Mutating a minibinder against endosialidase

The target is an endosialidase from Clostridia.

Target sequence: MPVVSELIRIEDDGTISFGNYELATKSKLQDFEYKGDLYKVKTFHEITKLERNGMFVYESVPGTAVNHFAVDDSEVTFAVEGNQDAQITVQLEDDREYEVFIDGIAVGGMTTNVSGKLVLSVELNEGVRTEIRIAGR

Starting binder sequence: NYEEDAQRAAELVNDFIEKYGFDPESSAPEQRQFMMQLTALGFNKKQLEKILTENGVYEKFPDQVEKLYEFFFG

Predicted starting complex, target first:
């Protein structure tokens, strides 16, 4: 199951996984330590949100499960699953162009908004893992 | 720009609460659309609090707006 029953965990590859869209009511876990930062996750069927040190990292409407979330110098990658199409918002760098790949297919260049966020609409089906890669130009 | 997005946020929240009311446990499609539209504007809690207060939305619907803050930022 791609949902994260403990709400957030560190994977064997050193990435993190978070979110449980199957929950009927909102659940939170905060002060989760990872690589020197404190993470907070909030998740259920209506939303999944991840914060690092009180700062926005990821949000989906409706809820999702995210696996192997990794951030490099100019690239964010993760797998996502949900039972409905979702709007996914990711914190990146202000006023910067990124190339977005969904399941390895380039869907075009996108520029972050004034808050440094990119907004994606993604078709999701339960039991189907969707691979997202957002690469800085 | 910020001012246009702030006005859109205030109108979106006012109109949604006035017509439907915000229920943190609802799965109604109208509420999901509202949530998607608001999230896309990208405001943090402090920004949204300022926007909704300055545009009179908080004064009009204080309990509803507090539920919204708790849902998104709590």
């Amino acid at each position: 199951m791609p949902v994260v029953s403990e709400l957030i965990r560190i994977e064997d590859d050193g990435t993190i996984s978070f979110g449980n869209y199957e929950l009927a009511t909102k659940s939170k876990l905060q002060d989760f330590e990872y690589k020197g930062d404190l993470y907070k996750v909030k998740t259920f069927h209506e939303i999944t949100k991840l914060e690092r040190n009180g700062m926005f990292v990821y949000e989906s409407v409706p809820g999702t499960a995210v696996n192997h979330f990794a951030v490099d110098d100019s690239e964010v990658t993760f797998a996502v699953e949900g039972n409905q199409d979702a709007q996914i918002t990711v914190q990146l760098e202000d006023d910067r162009e990124y190339e977005v790949f969904i399941d390895g297919i380039a869907v075009g260049g996108m520029t972050t908004n004034v808050s440094g966020k990119l907004v994606l609409s993604v078709e999701l089906n339960e039991g189907v893992r969707t691979e997202i890669r957002i690469a800085g130009r | 720009n910020y001012e246009e997005d702030a006005q859109r946020a205030a109108e979106l929240v006012n109109d949604f609460i006035e017509k439907y009311g915000f229920d943190p446990e609802s799965s109604a499609p109208e509420q999901r659309q509202f949530m998607m539209q608001l999230t896309a504007l990208g405001f943090n809690k402090k920004q949204l609090e300022k926007i909704l207060t300055e545009n009179g939305v908080y004064e009009k619907f204080p309990d509803q707006v507090e539920k919204l803050y708790e849902f998104f930022f709590g």

Nothing here was measured experimentally; all structures and effects on binding are computational predictions.

1. F72Q replaces an aromatic ring in the binder's helix 4 with a polar amide. The baseline, for now the starting design, has no reliable placement on the target, so we cannot say what F72 touches. Incorporating F72Q is predicted to reduce affinity. The variant is not reliably placed either, leaving no contacts to explain the loss, and it is dropped.

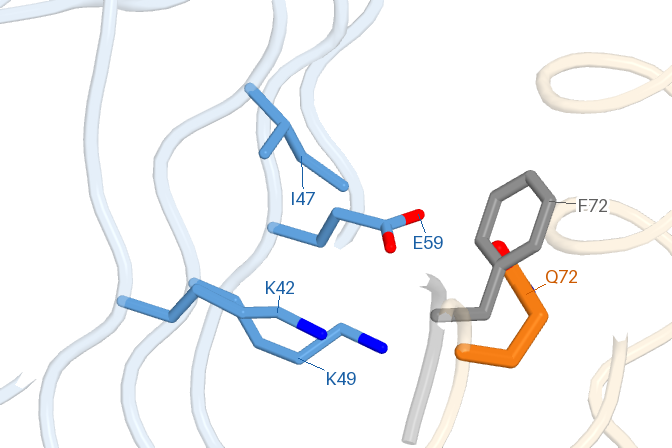
F72Q, with the old side chain in gray, the new one in orange, and target residues K42, I47, K49 and E59 in blue. These views use one predicted model apiece and draw its polar contacts as dashes; the text counts only contacts that most of the models share.

2. F73W enlarges a ring in helix 4, and G74Q adds a side chain at the binder's flexible C-terminus. Neither old residue has an identifiable partner. Essentially no effect on affinity is expected. The docking remains uncertain despite the added bulk, and the baseline stays as it is.

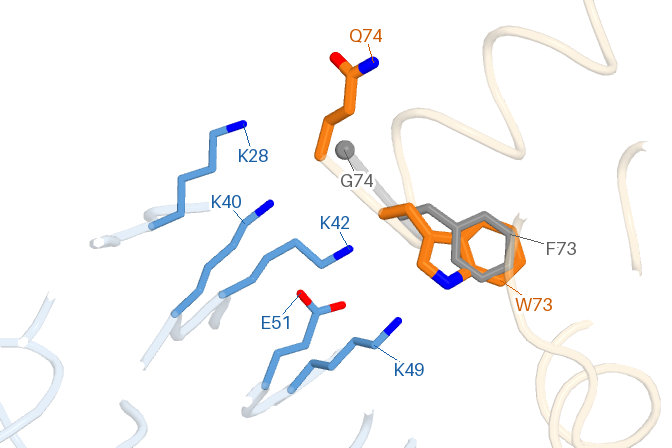
F73W and G74Q, with target residues K28, K40, K42, K49 and E51.

3. S27H puts an imidazole in a binder loop, while F71A cuts a helix 4 side chain back to a methyl group. The original contacts of both are unknown. With these mutations, the binder is predicted to bind less strongly. Lost aromatic surface could matter, but there is no trustworthy complex to check that against.

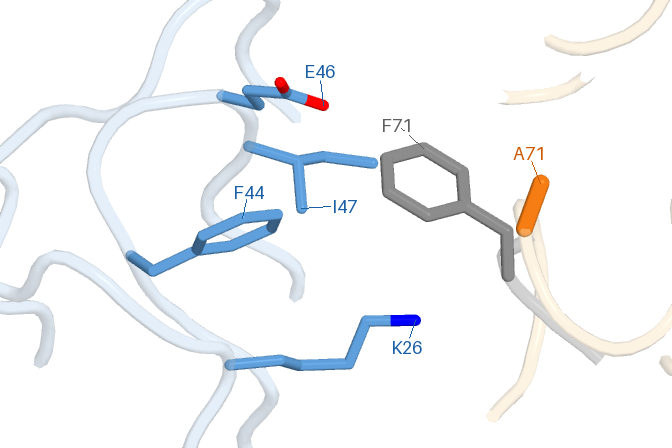
F71A, with target residues K26, F44, E46 and I47.

4. F71Y and F72N alter neighboring phenylalanines in helix 4, both without assigned contacts, giving one a hydroxyl and turning the other into a short amide. This variant's predicted grip is looser than the baseline's. Asparagine is a poor helix former, which may contribute, though the binding geometry is still unresolved.

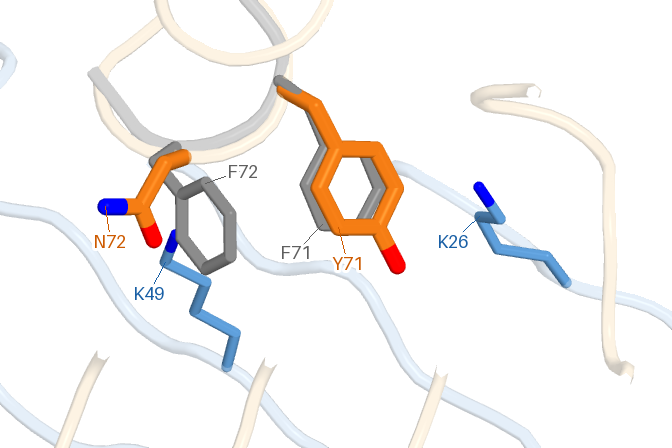
F71Y and F72N, with the old binder laid onto the new pose and target residues K26 and K49 drawn.

5. E25H removes a negative charge from a binder loop, and F71R swaps the helix 4 ring for a positive charge. Again, the old residues have no dependable contacts. Incorporating the pair is expected to lower affinity. The shift in charge brings no settled binding mode, and the effects of the two mutations cannot be separated.

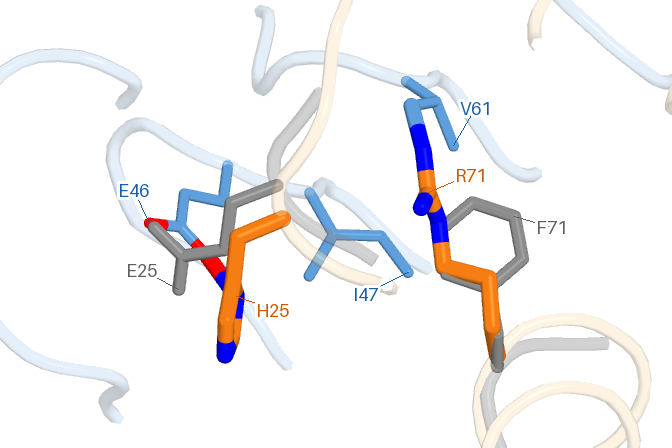
E25H and F71R, with the old binder superposed on the new pose beside target residues E46, I47 and V61.

6. R32E reverses a charge in the binder's helix 2, and E70D shortens an acid in helix 4. Their partners in the baseline are undefined. The computed effect on affinity is detrimental. The reversal is the more drastic chemical change, but with the variant's placement also uncertain, it is only a suspect.

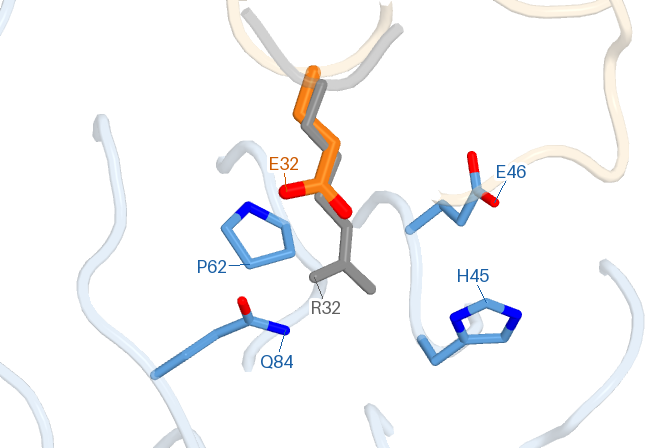
R32E, with target residues H45, E46, P62 and Q84.

7. R32E now comes with F72W, a larger aromatic in helix 4, on the same unplaced baseline. Mutated this way, the binder is expected to bind more weakly, and no clear interface emerges. Both variants carrying R32E lose ground, which hints that an acid is unwelcome there, although neither isolates it.

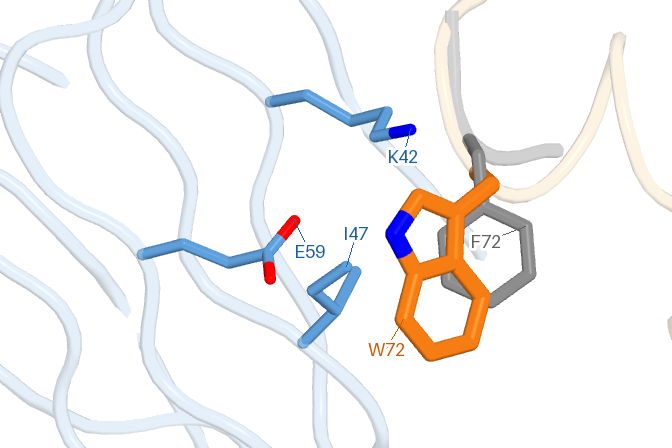
F72W, with target residues K42, I47 and E59.

8. E70R reverses a charge in helix 4, and F71I replaces the adjacent ring with a branched aliphatic side chain. Neither original residue can be assigned a contact. The variant's modelled hold on the target is weaker. Keeping position 71 hydrophobic is not enough in this combination, and the uncertain structure offers no further explanation.

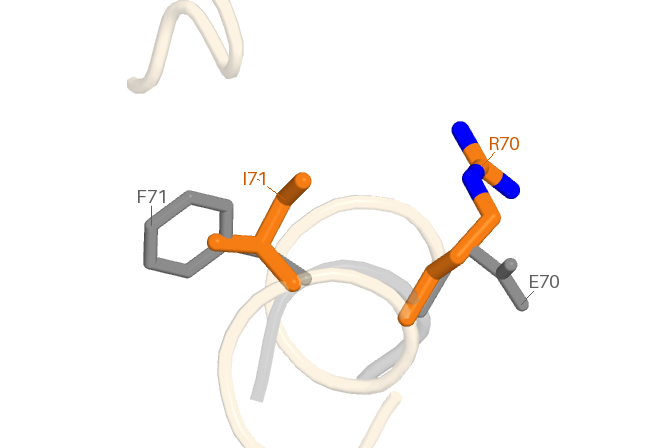
E70R and F71I, with the old binder laid onto the new pose.

9. A40N puts an amide in the binder's helix 2, and F72I trades ring for branched chain in helix 4, both at sites with unknown partners. Incorporating them is predicted to reduce affinity. Losing a helix-friendly alanine might be a cost, but there are no reliable contacts to interpret.

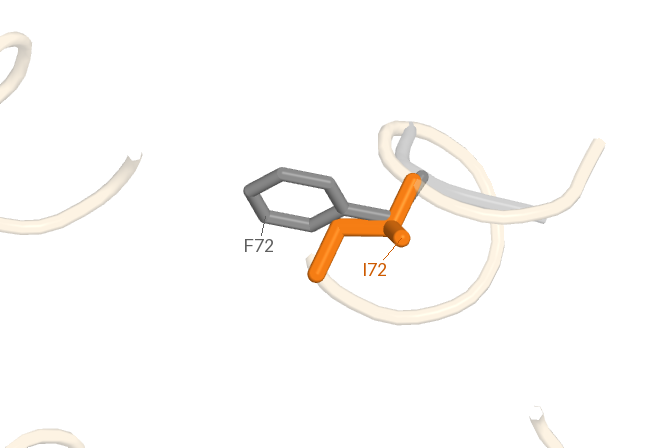
F72I, with the old binder superposed on the new pose.

10. R32H and T39V both fall in helix 2, whose contacts are still undefined. One shortens arginine to a mostly neutral ring, and the other exchanges threonine's hydroxyl for a methyl. The predicted effect on affinity is unfavorable. The docking stays ambiguous, as does the cause, and the starting design remains the baseline.

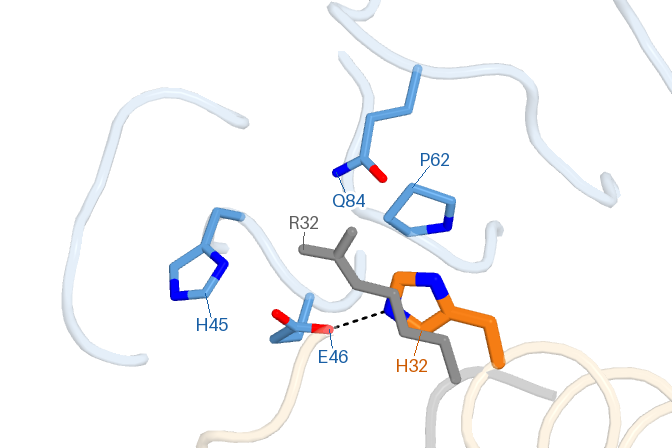
R32H, with target residues H45, E46, P62 and Q84.

11. T39I alone replaces that helix 2 threonine, which has no assignable partner, with a larger hydrophobic residue. With this mutation, the binder is predicted to bind far more strongly. The complex now has a well-defined pose, with I39 resting against E59 on a target strand. The extra nonpolar bulk probably helps seat the helix, since even glutamate offers methylene groups for packing. This variant becomes the baseline.

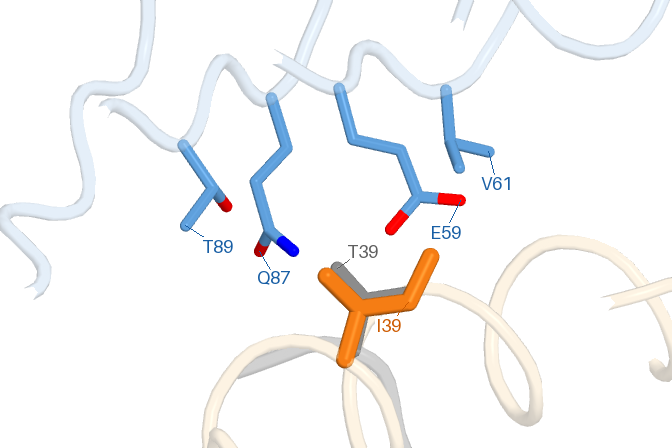
T39I, with target residues E59, V61, Q87 and T89.

12. M36V in helix 2 is paired with F72Q in helix 4. M36 lies against target V61 and Q87 and makes a backbone hydrogen bond to Q87, while the F72 backbone bonds to target K42 and K49. The variant's predicted grip is tighter, and both mutations are carried forward. V36 keeps the packing without the backbone bond, and Q72 keeps its backbone bonds while adding a hydrogen bond to target E59. Binder R32 now meets target P62, and I39 reaches target F56 and T89. In exchange, binder M35, G42 and F71 lose contact with target V61, K117 and I47, respectively. The shorter valine may let helix 2 sit more snugly, though neither mutation can claim the credit. F72Q alone was unfavorable in the starting design, so either its value depends on context or M36V outweighs it.

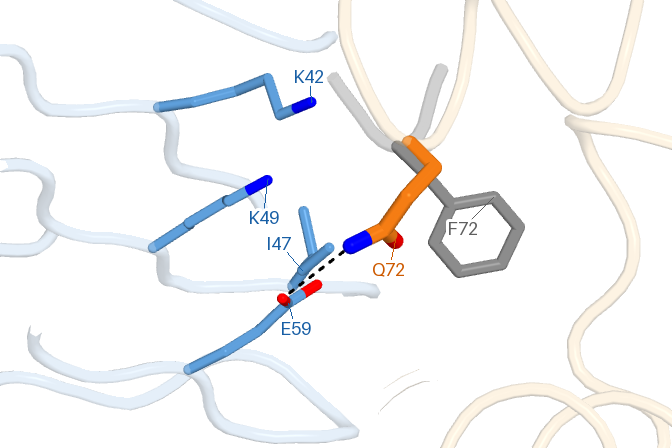
F72Q, with target residues K42, I47, K49 and E59.

13. D5E lengthens a helix 1 acid that only grazes target V114. G74D adds an acid at the C-terminus, where the glycine backbone hydrogen-bonds to target K40. Incorporating both is predicted to boost affinity, and they join the baseline. E5 still just brushes V114, while the D74 backbone bonds to target K26 and K42 instead of K40. A negative charge plausibly suits this lysine-rich patch even without a salt bridge, and glutamate favors a helix more than aspartate does. Either could account for the gain.

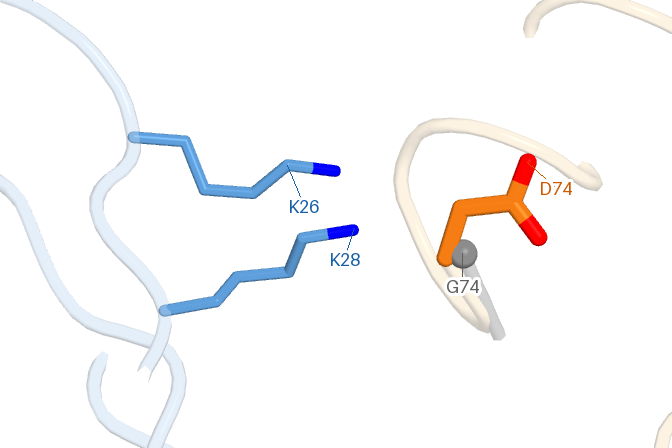
G74D, with target residues K26 and K28.

14. Y20H, S26D and V36R come together. Y20 in helix 1 has no persistent target contact, loop residue S26 skims target E46, and V36 sits against target V61 and Q87. The computed effect on affinity is strongly detrimental, so the baseline stands. Neither H20 nor D26 engages the target steadily. R36 keeps valine's packing partners, hydrogen-bonds to the backbone of target V61 and bonds through its own backbone to Q87. The binder's G42 backbone also gains a bond to target S115, but I39 loses target F56 and T89. The long arginine may shift helix 2, giving up packing that the new hydrogen bonds cannot repay, although the other mutations could share the blame.

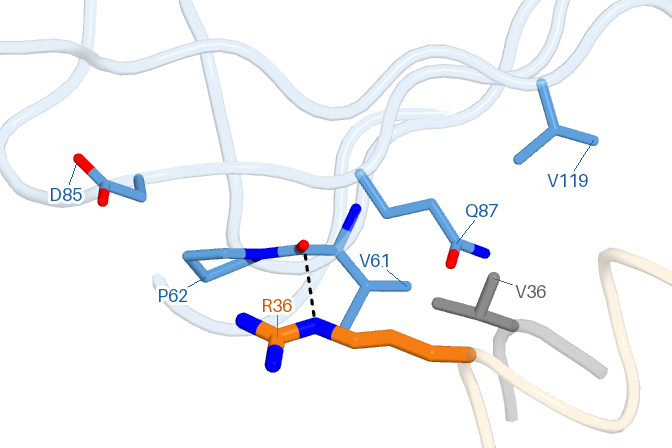
V36R, with target residues V61, P62, D85, Q87 and V119.

15. I39T restores the original threonine, alongside K46E in helix 3 and F71W in helix 4. I39 nestles against target F56, E59 and T89, and the binder's K46 has no lasting contact. F71 leans on target F44 and bonds through its backbone to target K42. So mutated, the binder is predicted to bind more strongly, and all three changes are kept. T39 gives up T89 but still packs against F56 and E59, now hydrogen-bonding to the latter. W71 retains the old contacts and extends to target E46, while the binder's own E46 stays unengaged. Binder Q72 loses its bonds to target K42 and E59. Given how much T39I helped earlier, threonine may work only once other residues have seated the helix. Alternatively, the broader indole or the charge reversal may cover its cost.

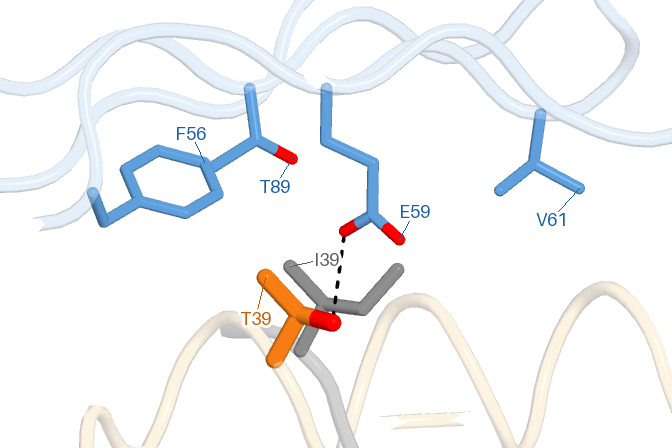
I39T, with target residues F56, E59, V61 and T89.

16. V36M and T39V both change helix 2. V36 contacts target V61 and Q87, and T39 has its packing against target F56 and E59 plus the hydrogen bond to E59. This variant's predicted grip is far looser, and it is set aside. M36 keeps the packing and regains the backbone bond to Q87. V39 touches E59 and T89 but loses F56 and the hydrogen bond. Binder R32 comes off target V61 and P62, A40 trades its backbone bond to target S115 for packing against V119, and the binder's G42 backbone bonds to target S115 and K117. The helix seems to have shifted. Valine at 39 offers neither threonine's hydroxyl nor isoleucine's reach, and a long residue at 36 again accompanies the poorer result.

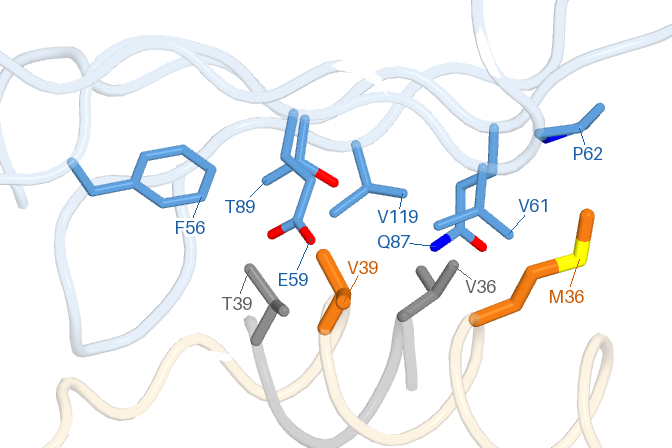
V36M and T39V, with target residues F56, E59, V61, P62, Q87, T89 and V119.

17. E5R reverses a charge in helix 1, and R32A truncates the helix 2 arginine. In this baseline E5 packs against target V114. R32 forms a salt bridge with target E46, lies along V61 and P62, and hydrogen-bonds to Q84. Incorporating the pair is predicted to reduce affinity sharply, and neither is kept. R5 preserves the V114 contact, but A32 scarcely reaches V61, and binder S27 loses its hydrogen bond to target E46. The loss of the arginine's network is the likeliest cause, though E5R may contribute.

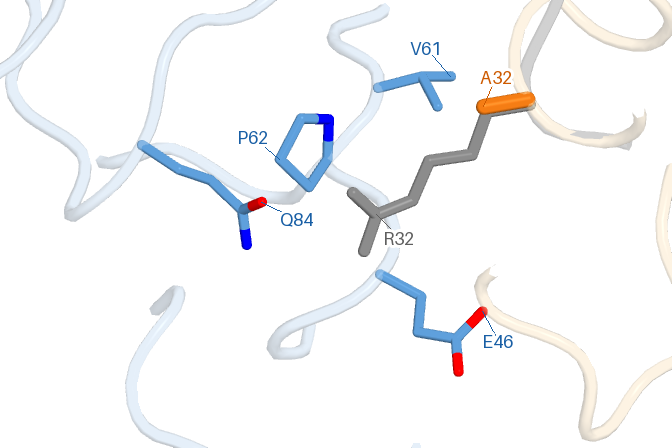
R32A, with target residues E46, V61, P62 and Q84.

The best design overall is variant 15, which has a confidently modelled interface and is predicted to bind far better than the start. It carries D5E, M36V, K46E, F71W, F72Q and G74D, with position 39 back at threonine.

Final binder sequence: NYEEEAQRAAELVNDFIEKYGFDPESSAPEQRQFMVQLTALGFNKEQLEKILTENGVYEKFPDQVEKLYEWQFD

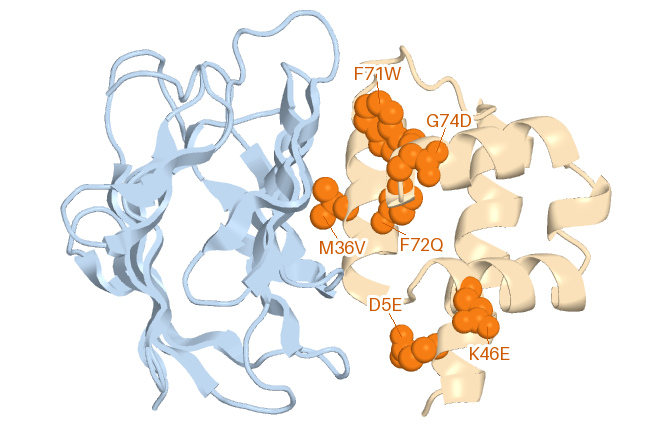
The whole final complex, with the target in pale blue, the binder in pale orange and side chains that differ from the start as orange spheres.

The predictions favor a binder that lays helix 2 across the target's strands and neighboring loops. Arginine suits position 32, pairing with target E46 and bonding to Q84 while packing against V61 and P62. Position 36 does best with a compact valine against target V61 and Q87. Position 39 engages target E59 and F56, either through isoleucine's bulk, the only mutation to give a large predicted gain by itself, or, in the later background, through threonine's packing and hydrogen bond to E59.

In helix 4, the favored design has a large aromatic at 71 against target F44 and E46, followed by glutamine at 72 and an acidic terminus. Target K42 and K49 are held by the backbone of these residues, so main-chain placement probably matters as well as side-chain identity. At the edges, binder E5 rests on target V114, S27 bonds to target E46, and the A40 backbone bonds to target N113 and S115.

The predictions argue against replacing the arginine at 32, placing a long side chain at 36, using valine at 39 or removing the ring at 71, though each warning rests on variants with several mutations. They favor preserving the fit of helix 2 over adding hydrogen bonds at its expense.